The binder covers a surface of the hypervirulence associated protein TUDOR domain-containing protein that is formed by several strands and neighboring loops, where lysines lie among small and hydrophobic residues.

Target sequence: MSQQSQPELQEGEKVAWKFGAGKAVGHVDHKLTEPTKVGSRTYKASEENPKYLVQSDKSGGKAAHNPDKLEKLED

Starting antibody Fv: VH: QVQLQESGPGLVKPSETLSLTCTVSGGSGGIVLYTWIRQPPGKGLEWIGYINPFGKTYYNPSLKSRVTISVDTSKSQFSLKLSSVTAADTAVYYCATQGGRDPTGYIGIDVWGHGTTVTVSS VL: DIQMTQSPSSVSASVGDRVTITCRASQGIYWFLAWYQQKPGKAPKLLIYAADNLQSGVPSRFSGSGSGTDFTLTISSLQPEDFATYYCQQDFDTLDTFGQGTKVEIK

Folding the sequences together gives this model.
Amino acid sequence: MSQQSQPELQEGEKVAWKFGAGKAVGHVDHKLTEPTKVGSRTYKASEENPKYLVQSDKSGGKAAHNPDKLEKLED
Amino acid sequence: QVQLQESGPGLVKPSETLSLTCTVSGGSGGIVLYTWIRQPPGKGLEWIGYINPFGKTYYNPSLKSRVTISVDTSKSQFSLKLSSVTAADTAVYYCATQGGRDPTGYIGIDVWGHGTTVTVSS
Amino acid sequence: DIQMTQSPSSVSASVGDRVTITCRASQGIYWFLAWYQQKPGKAPKLLIYAADNLQSGVPSRFSGSGSGTDFTLTISSLQPEDFATYYCQQDFDTLDTFGQGTKVEIK
């Protein structure tokens, strides 16, 4: 069932986030719309509650976040 | 409890290459960046650069042409080479790490080595 | 290239005083700002990360605030052991920069 969505983050878009005791700047790898394993963790994403796979520009590490945890950066 | 120790020559001749090694002990889980910083006598801190566990480096633009940072995970070591040194490169050199429990994030420079003085002199 | 400017260069204060140190970035760095304390002959120690998060083991009299370009480190009641030089550092994006430092002297 299709729903009105917020403006979506695009692949390659520059974002910032806080997670636990850390912070990062990186870019969107792609949108996740189904349960997805990243490293040792499984992220529960769905079409109704998507997550975004992001890669940190400094560390090179990947994680998934809800869109409300990601701040789109200017530029 | 990560611990860091710098090693290398304390005296380097002008025009030669400064070479330092940092040995990481006490486990390396959660380290996301391996970092070098220096401090000339009586002056402030200067960020040199870092390397991540995948080998990607970023350097201070003012030093970039002379700096190489590398990591050898099999030896739990990372290193700094600074070529063509002058007296202006005399400083205390710190190795450091930045970590977090998340593979993407860092909290700042939370673990520092003891520092090693390098003097550039004839 | 992001420049970080600290002020004042030094401050002289009495035990119990509230001390504030400011740090200004030449462009917006969101919350990507850390504070360090360095005592003579020692490596720096992380105090605050992400502008306002207190590092474990740091006394609660230290606090950070600000976002964007203007940041403040506050020591709510200065203690004799707080004599040190304080540095801010931006760690936004991929290139990092330290401020020039602020020396805090206890009268």
């Amino acid at each position: 069932m299709s729903q009105q969505s917020q403006p979506e983050l695009q692949e390659g878009e520059k974002v910032a986030w806080k997670f636990g005791a850390g912070k990062a700047v990186g870019h969107v790898d792609h949108k996740l719309t189904e349960p997805t394993k990243v490293g040792s963790r499984t992220y529960k994403a769905s079409e109704e509650n998507p997550k975004y796979l992001v890669q940190s520009d400094k560390s090179g590490g990947k994680a998934a976040h809800n869109p409300d945890k990601l701040e789109k950066l200017e530029d | 409890q990560v611990q860091l120790q710098e090693s290398g020559p304390g005296l380097v001749k002008p025009s030669e290459t400064l070479s330092l090694t940092c040995t990481v002990s006490g486990g390396s889980g959660g380290i996301v960046l391996y970092t070098w910083i220096r401090q000339p006598p009586g002056k402030g801190l200067e960020w040199i650069g870092y390397i991540n566990p995948f080998g990607k480096t970023y350097y201070n633009p003012s030093l970039k042409s002379r700096v190489t940072i590398s990591v050898d995970t099999s030896k739990s070591q990372f290193s700094l080479k600074l070529s063509s040194v002058t007296a202006a490169d005399t400083a205390v050199y710190y190795c450091a790490t930045q970590g977090g429990r998340d593979p993407t994030g860092y909290i700042g420079i939370d673990v520092w080595g003891h520092g090693t003085t390098v003097t550039v002199s004839s | 290239d992001i420049q970080m400017t600290q002020s004042p260069s030094s401050v002289s204060a009495s035990v119990g005083d509230r001390v504030t140190i400011t740090c200004r970035a030449s462009q917006g760095i969101y919350w990507f700002l850390a504070w360090y304390q360095q005592k003579p002959g020692k490596a720096p120690k992380l105090l605050i990360y992400a502008a306002d998060n207190l590092q474990s083991g740091v006394p609660s009299r230290f606090s950070g605030s600000g976002s964007g370009t203007d940041f403040t480190l506050t020591i709510s009641s200065l203690q004799p052991e707080d004599f040190a030089t304080y540095y801010c550092q931006q760690d936004f994006d991929t290139l990092d920069t330290f401020g020039q430092g602020t020396k805090v002297e206890i009268k």

All structures and binding effects here are computed, with none measured in a laboratory. Numbering runs sequentially along each chain. Binder residues are labeled heavy or light, and unlabeled residues belong to the target. Each variant is compared with the parent sequence, the best design up to that point.

The first variant changes P to R at heavy position 53, in CDR-H2, where the proline grazes S59. Predicted binding shows no clear shift in either direction, and the parent sequence stays. The arginine finds no lasting partner, suggesting that this position contributes little.

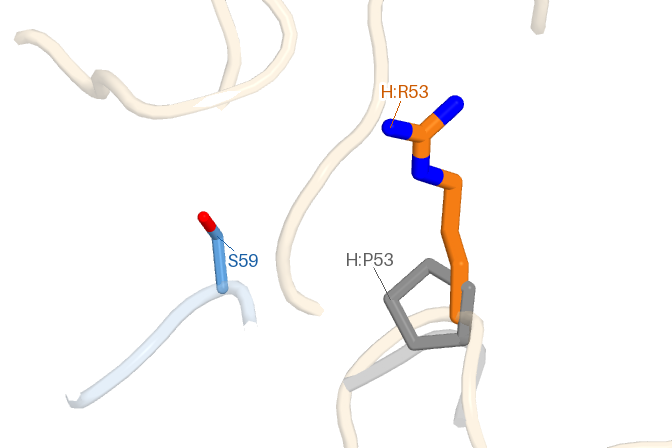
P to R at heavy position 53 near S59, with the old side chain gray, the new one orange and target residues blue. Dashes in these pictures mark polar contacts in a single prediction; the description keeps to bonds found in a majority of the models.

The next variant combines T to S at heavy position 104 (CDR-H3) with D to W at light position 96 (CDR-L3). The threonine hydrogen-bonds to W17, S56 and S59 and nestles against G61, K62 and A63, while the aspartate forms a salt bridge with K58. With these edits, predicted affinity falls sharply. No reliable bound structure emerges, so the lost methyl group, lost charge or added bulk could each be responsible.

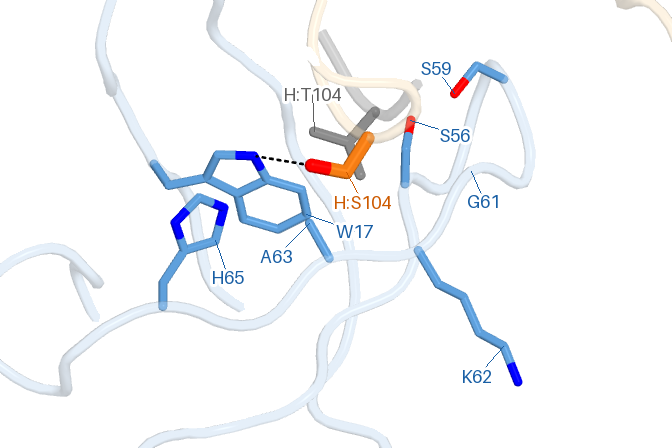
T to S at heavy position 104, with W17, S56, S59 and G61 to A63.

G to I at heavy position 108 replaces a CDR-H3 glycine that only brushes K23. Overall, this variant is predicted to bind far more weakly. Its placement on the target is uncertain, but the loop may need glycine's flexibility or lack room for a branched side chain.

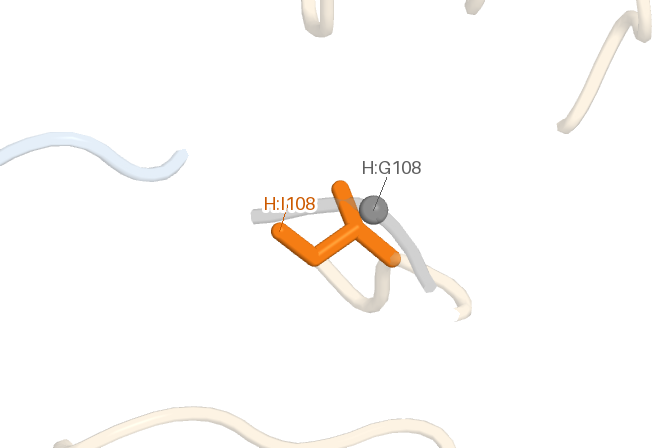
G to I at heavy position 108, with no target residue close enough to draw.

D to S at light position 93 replaces a CDR-L3 aspartate that pairs with K14 but also lies near the negative D57. Predicted binding moves upward, and the variant becomes the parent sequence. The serine makes a backbone hydrogen bond with K58, and heavy I107 gains one with K23. Relief of the repulsion from D57 probably outweighs the lost salt bridge.

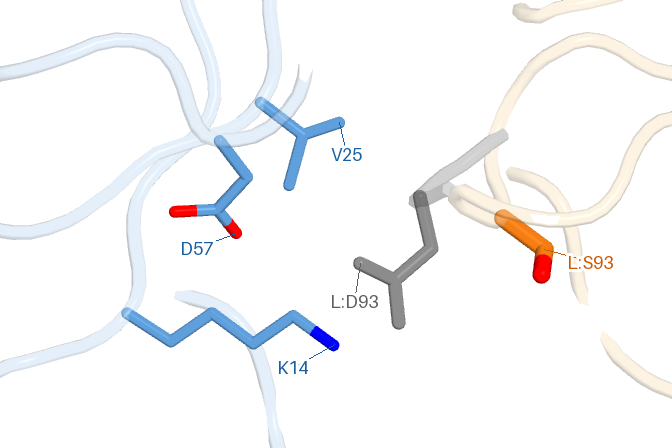
D to S at light position 93, with K14, V25 and D57.

I to R at heavy position 107 is paired with W to Y at light position 31 (CDR-L1). The isoleucine touches A21 and makes a backbone hydrogen bond with K23, and the tryptophan rests against A16, K18 and E71. With both in place, predicted affinity rises, and they carry forward. The arginine keeps the isoleucine's contacts, the tyrosine lies against K18 and K23, and heavy Y106 gains a hydrogen bond to K58. An aromatic ring can suit the hydrocarbon stems of lysines, but neither edit is isolated.

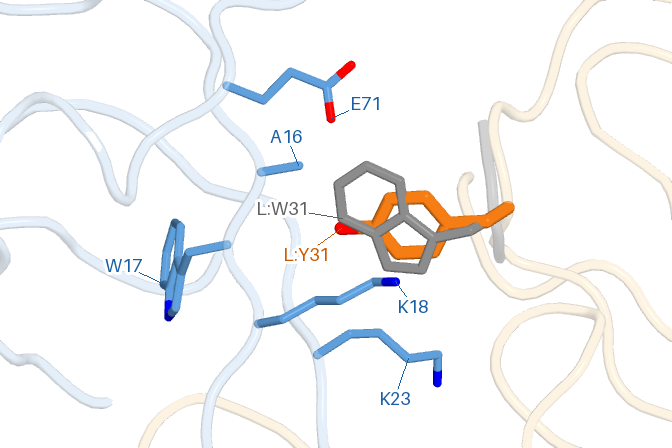
W to Y at light position 31, with A16, W17, K18, K23 and E71.

Four heavy edits come together: V to L at position 32 and Y to W at 34 in CDR-H1, and R to E at 101 and G to A at 105 in CDR-H3. The valine touches S59, the tyrosine and arginine have no stable target partners, and the glycine skims F19, K23, A24 and S59. Altogether, the variant is predicted to bind more strongly and becomes the parent sequence. Heavy E101 meets F19 and G20 and hydrogen-bonds to the A21 backbone, while heavy A105 fits against F19, G22 and K23. The CDR-H1 replacements make little or no contact. Fuller coverage of this turn is a plausible cause, although the four edits cannot be separated.

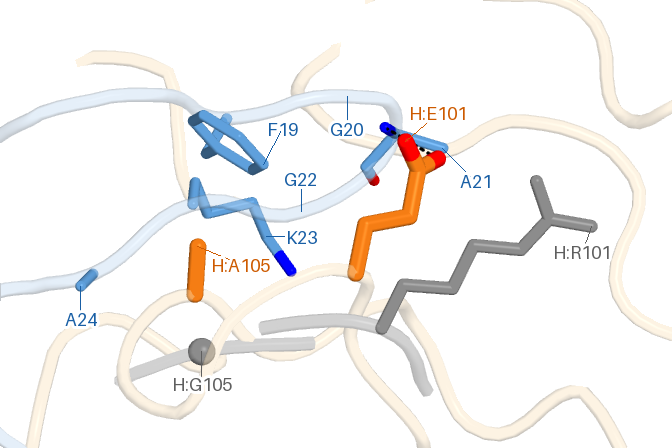
G to A at heavy position 105 and R to E at heavy position 101, with F19 through A24.

T to R at heavy position 104 accompanies S to F at light position 93. The threonine bonds to W17 and S56, and the serine makes its backbone bond with K58. Predicted binding drops steeply. The arginine retains only G61, K62 and A63, and the phenylalanine hardly reaches K58. The arginine is probably too long for the threonine's site, though both edits may contribute.

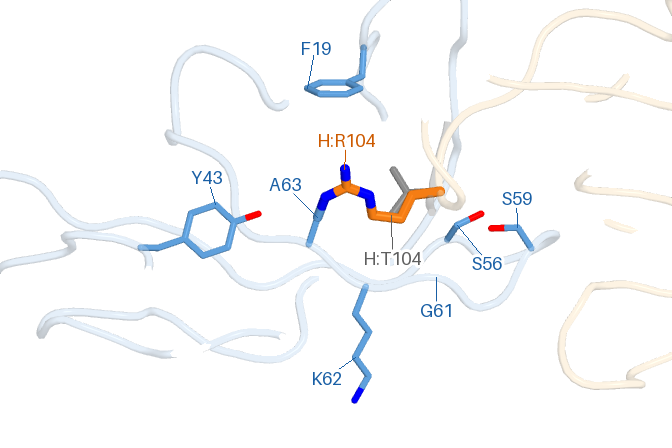
T to R at heavy position 104, with F19, Y43, S56, S59 and G61 to A63.

P to Y at heavy position 53 is combined with F to T at light position 32 (CDR-L1). The proline grazes S59, whereas the phenylalanine covers A16, K23, A24 and V25. With these substitutions, computed affinity falls. The tyrosine remains peripheral, the threonine only skims V25, and several backbone bonds to K23 and K58 disappear. Uncovering the hydrophobic patch is the likelier cause.

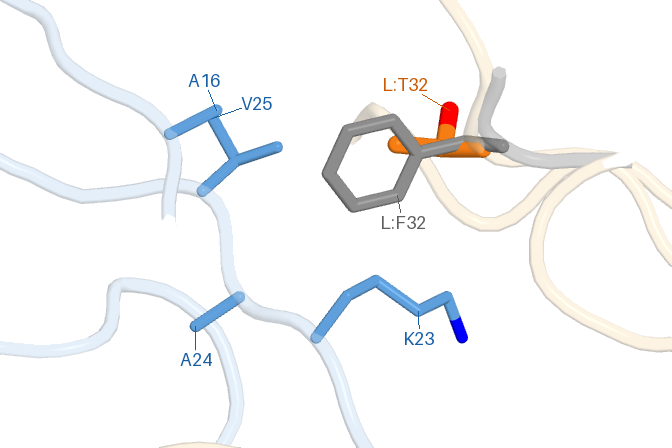
F to T at light position 32, with A16, K23, A24 and V25.

Another variant changes Y to N at heavy position 106, R to K at heavy 107, Y to K at light 30 and S to F at light 93. Heavy Y106 bonds to K23 through its backbone and leans on K23, A24 and K58. Heavy R107 touches A21, light Y30 meets L73 and the E74 backbone, and light S93 bonds to K58. On balance, the variant is predicted to bind more weakly. Light K30 trades the E74 bond for a salt bridge with E71, and heavy K107 and light F93 preserve the earlier contacts. Heavy N106 keeps the backbone bonds but loses the ring's packing, which may explain part of the decline.

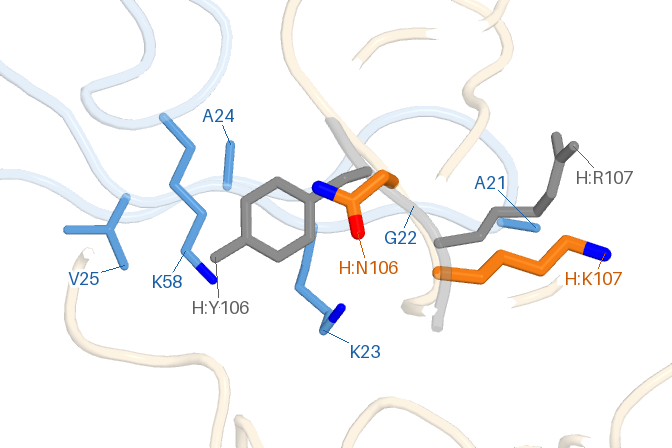
Y to N at heavy position 106 and R to K at heavy position 107, with A21 through V25 and K58.

T to M at heavy position 104 alters only the threonine enclosed by W17, S56 and G61 to A63. Predicted binding turns sharply downward. Methionine touches just G61 and loses both hydrogen bonds. This single edit suggests that the site needs a compact, polar side chain.

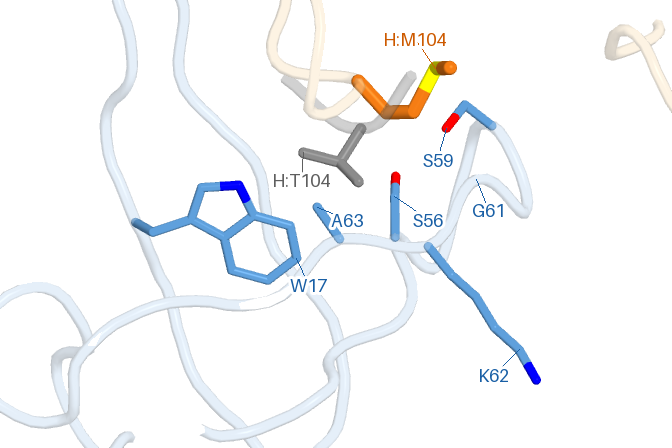
T to M at heavy position 104, with W17, S56, S59 and G61 to A63.

G to N at heavy position 30, F to I at heavy 54 and Y to I at heavy 106 join Y to W at light 31. The glycine has no lasting contact, the phenylalanine covers G60, heavy Y106 engages K23, A24 and K58, and light Y31 lies against K18 and K23. With all four, predicted affinity holds, and the parent sequence is retained. Heavy N30 stays unengaged and heavy I54 only brushes the target. Heavy I106 keeps the K23 backbone bonds and K58 packing, while light W31 adds a hydrogen bond to E71. Small gains and losses may cancel.

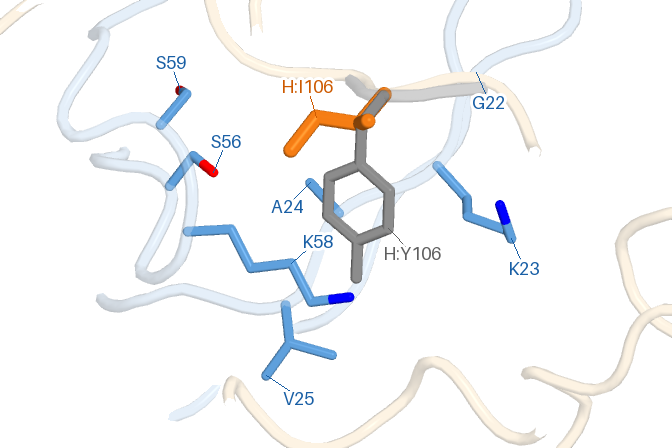
Y to I at heavy position 106, with G22 through V25, S56, K58 and S59.

L to V at heavy position 33, Y to R at heavy 50 and P to Q at heavy 103 accompany F to W at light 92. The leucine and tyrosine flank K58, the proline makes a backbone bond with S59, and the phenylalanine covers V25 and L73. Taken together, the edits give far weaker predicted binding. These contacts persist and light W92 also reaches K14, but heavy R50 puts a positive charge beside K58, and heavy Y106 loses contacts with K23 and A24. Repulsion is a likely contributor, though it is not isolated.

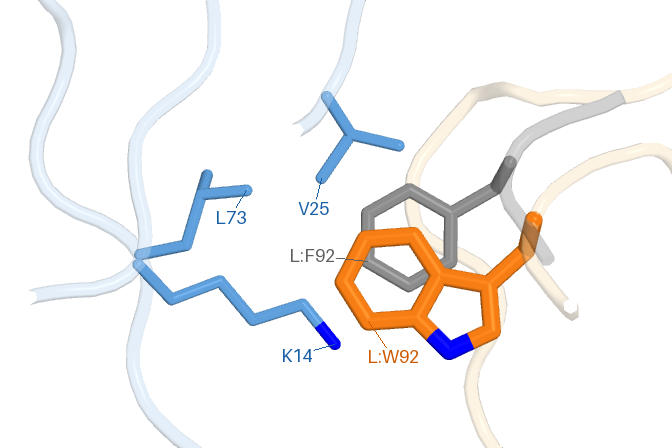
F to W at light position 92, with K14, V25 and L73.

D to L at heavy position 102 is paired with T to W at heavy 104. The aspartate rests against F19, and the threonine bonds to W17 and S56. Predicted binding falls steeply. The leucine scarcely meets F19, and the tryptophan touches only G61 and K62, bonding to the latter's backbone. Heavy positions 101, 103 and 105 also lose contacts, as if the bulky ring displaces the loop.

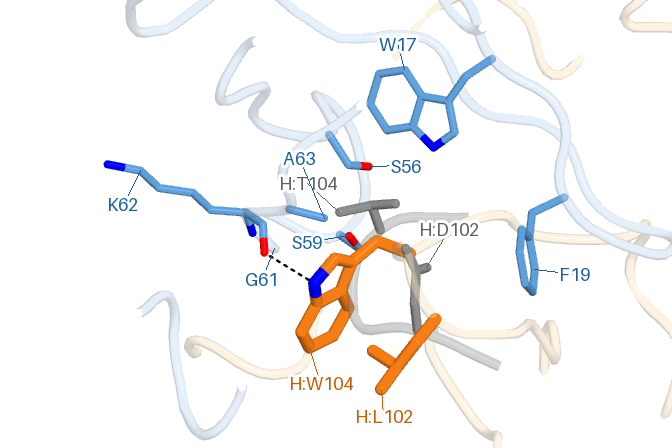
T to W at heavy position 104 and D to L at heavy position 102, with W17, F19, S56, S59 and G61 to A63.

F to W at light position 32 enlarges the ring covering A16, K23, A24 and V25. With tryptophan there, predicted affinity declines. The A16 contact goes, as do heavy Y106's packing against K23 and light S93's bond to K58. The patch appears sized for phenylalanine.

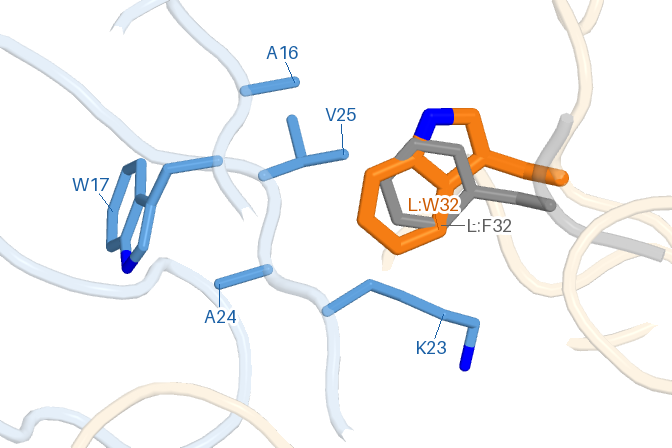
F to W at light position 32, with A16, W17, K23, A24 and V25.

Y to F at heavy position 50 and E to G at heavy 101 join Y to F at light 30 and F to P at light 32. The original residues contact, respectively, K58, F19 through A21, L73 and E74, and the patch around V25. Overall, the variant is predicted to bind far more weakly. No dependable complex is obtained, so the cause is unresolved, although the edits remove both hydrogen-bonding groups and a well-fitted ring.

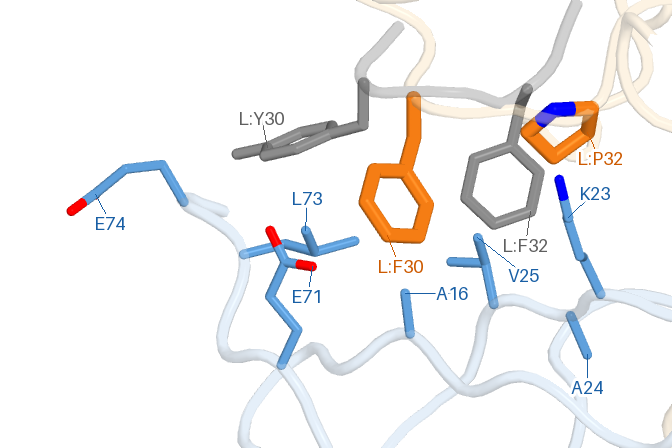
Y to F at light position 30 and F to P at light position 32, with A16, K23 through V25, E71, L73 and E74.

A to E at heavy position 105 replaces the methyl group set against F19, G22 and K23. Predicted binding moves downward. Glutamate keeps those contacts, but heavy E101 and heavy D102 both lose their packing against F19. Crowding or repulsion among the three acidic side chains may shift the loop.

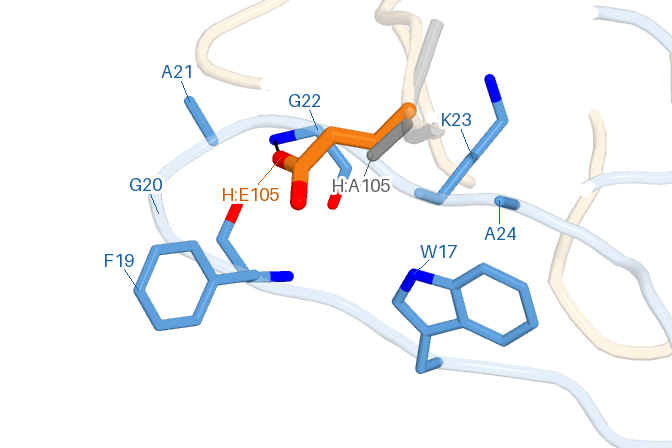
A to E at heavy position 105, with W17 and F19 through A24.

The best design is the sixth variant, which has a confidently modelled interface and is predicted to bind far more strongly than the starting antibody. It carries heavy L32, W34, E101, A105 and R107, and light Y31 and S93.

Final sequence: VH: QVQLQESGPGLVKPSETLSLTCTVSGGSGGILLWTWIRQPPGKGLEWIGYINPFGKTYYNPSLKSRVTISVDTSKSQFSLKLSSVTAADTAVYYCATQGGEDPTAYRGIDVWGHGTTVTVSS VL: DIQMTQSPSSVSASVGDRVTITCRASQGIYYFLAWYQQKPGKAPKLLIYAADNLQSGVPSRFSGSGSGTDFTLTISSLQPEDFATYYCQQDFSTLDTFGQGTKVEIK

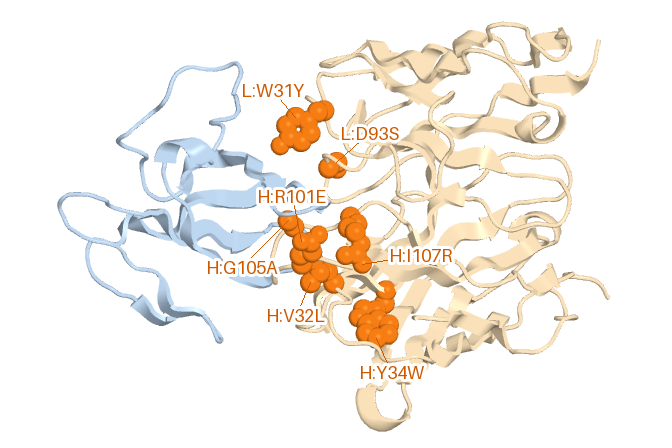
The final complex, with the target pale blue, the binder pale orange and side chains that differ from the start as orange spheres.

The predictions favor an interface built around CDR-H3, with threonine at heavy 104 bonding to W17 and S56, a small side chain at heavy 105 and glycine at heavy 108. Heavy 106 supplies backbone bonds to K23 and appears to suit a side chain that can pack against K58. Glutamate at heavy 101 reaches the A21 backbone, though its own contribution is not isolated. In the light chain, the predictions favor phenylalanine at 32, an aromatic ring at 31 and a small, neutral residue at 93. The favored designs also retain light D91 and light D96, which pair with K23 and K58. The predictions argue against bulk at heavy 104 or 108, glutamate at heavy 105, resizing light 32, negative charge beside D57 and, more tentatively, positive charge beside K58.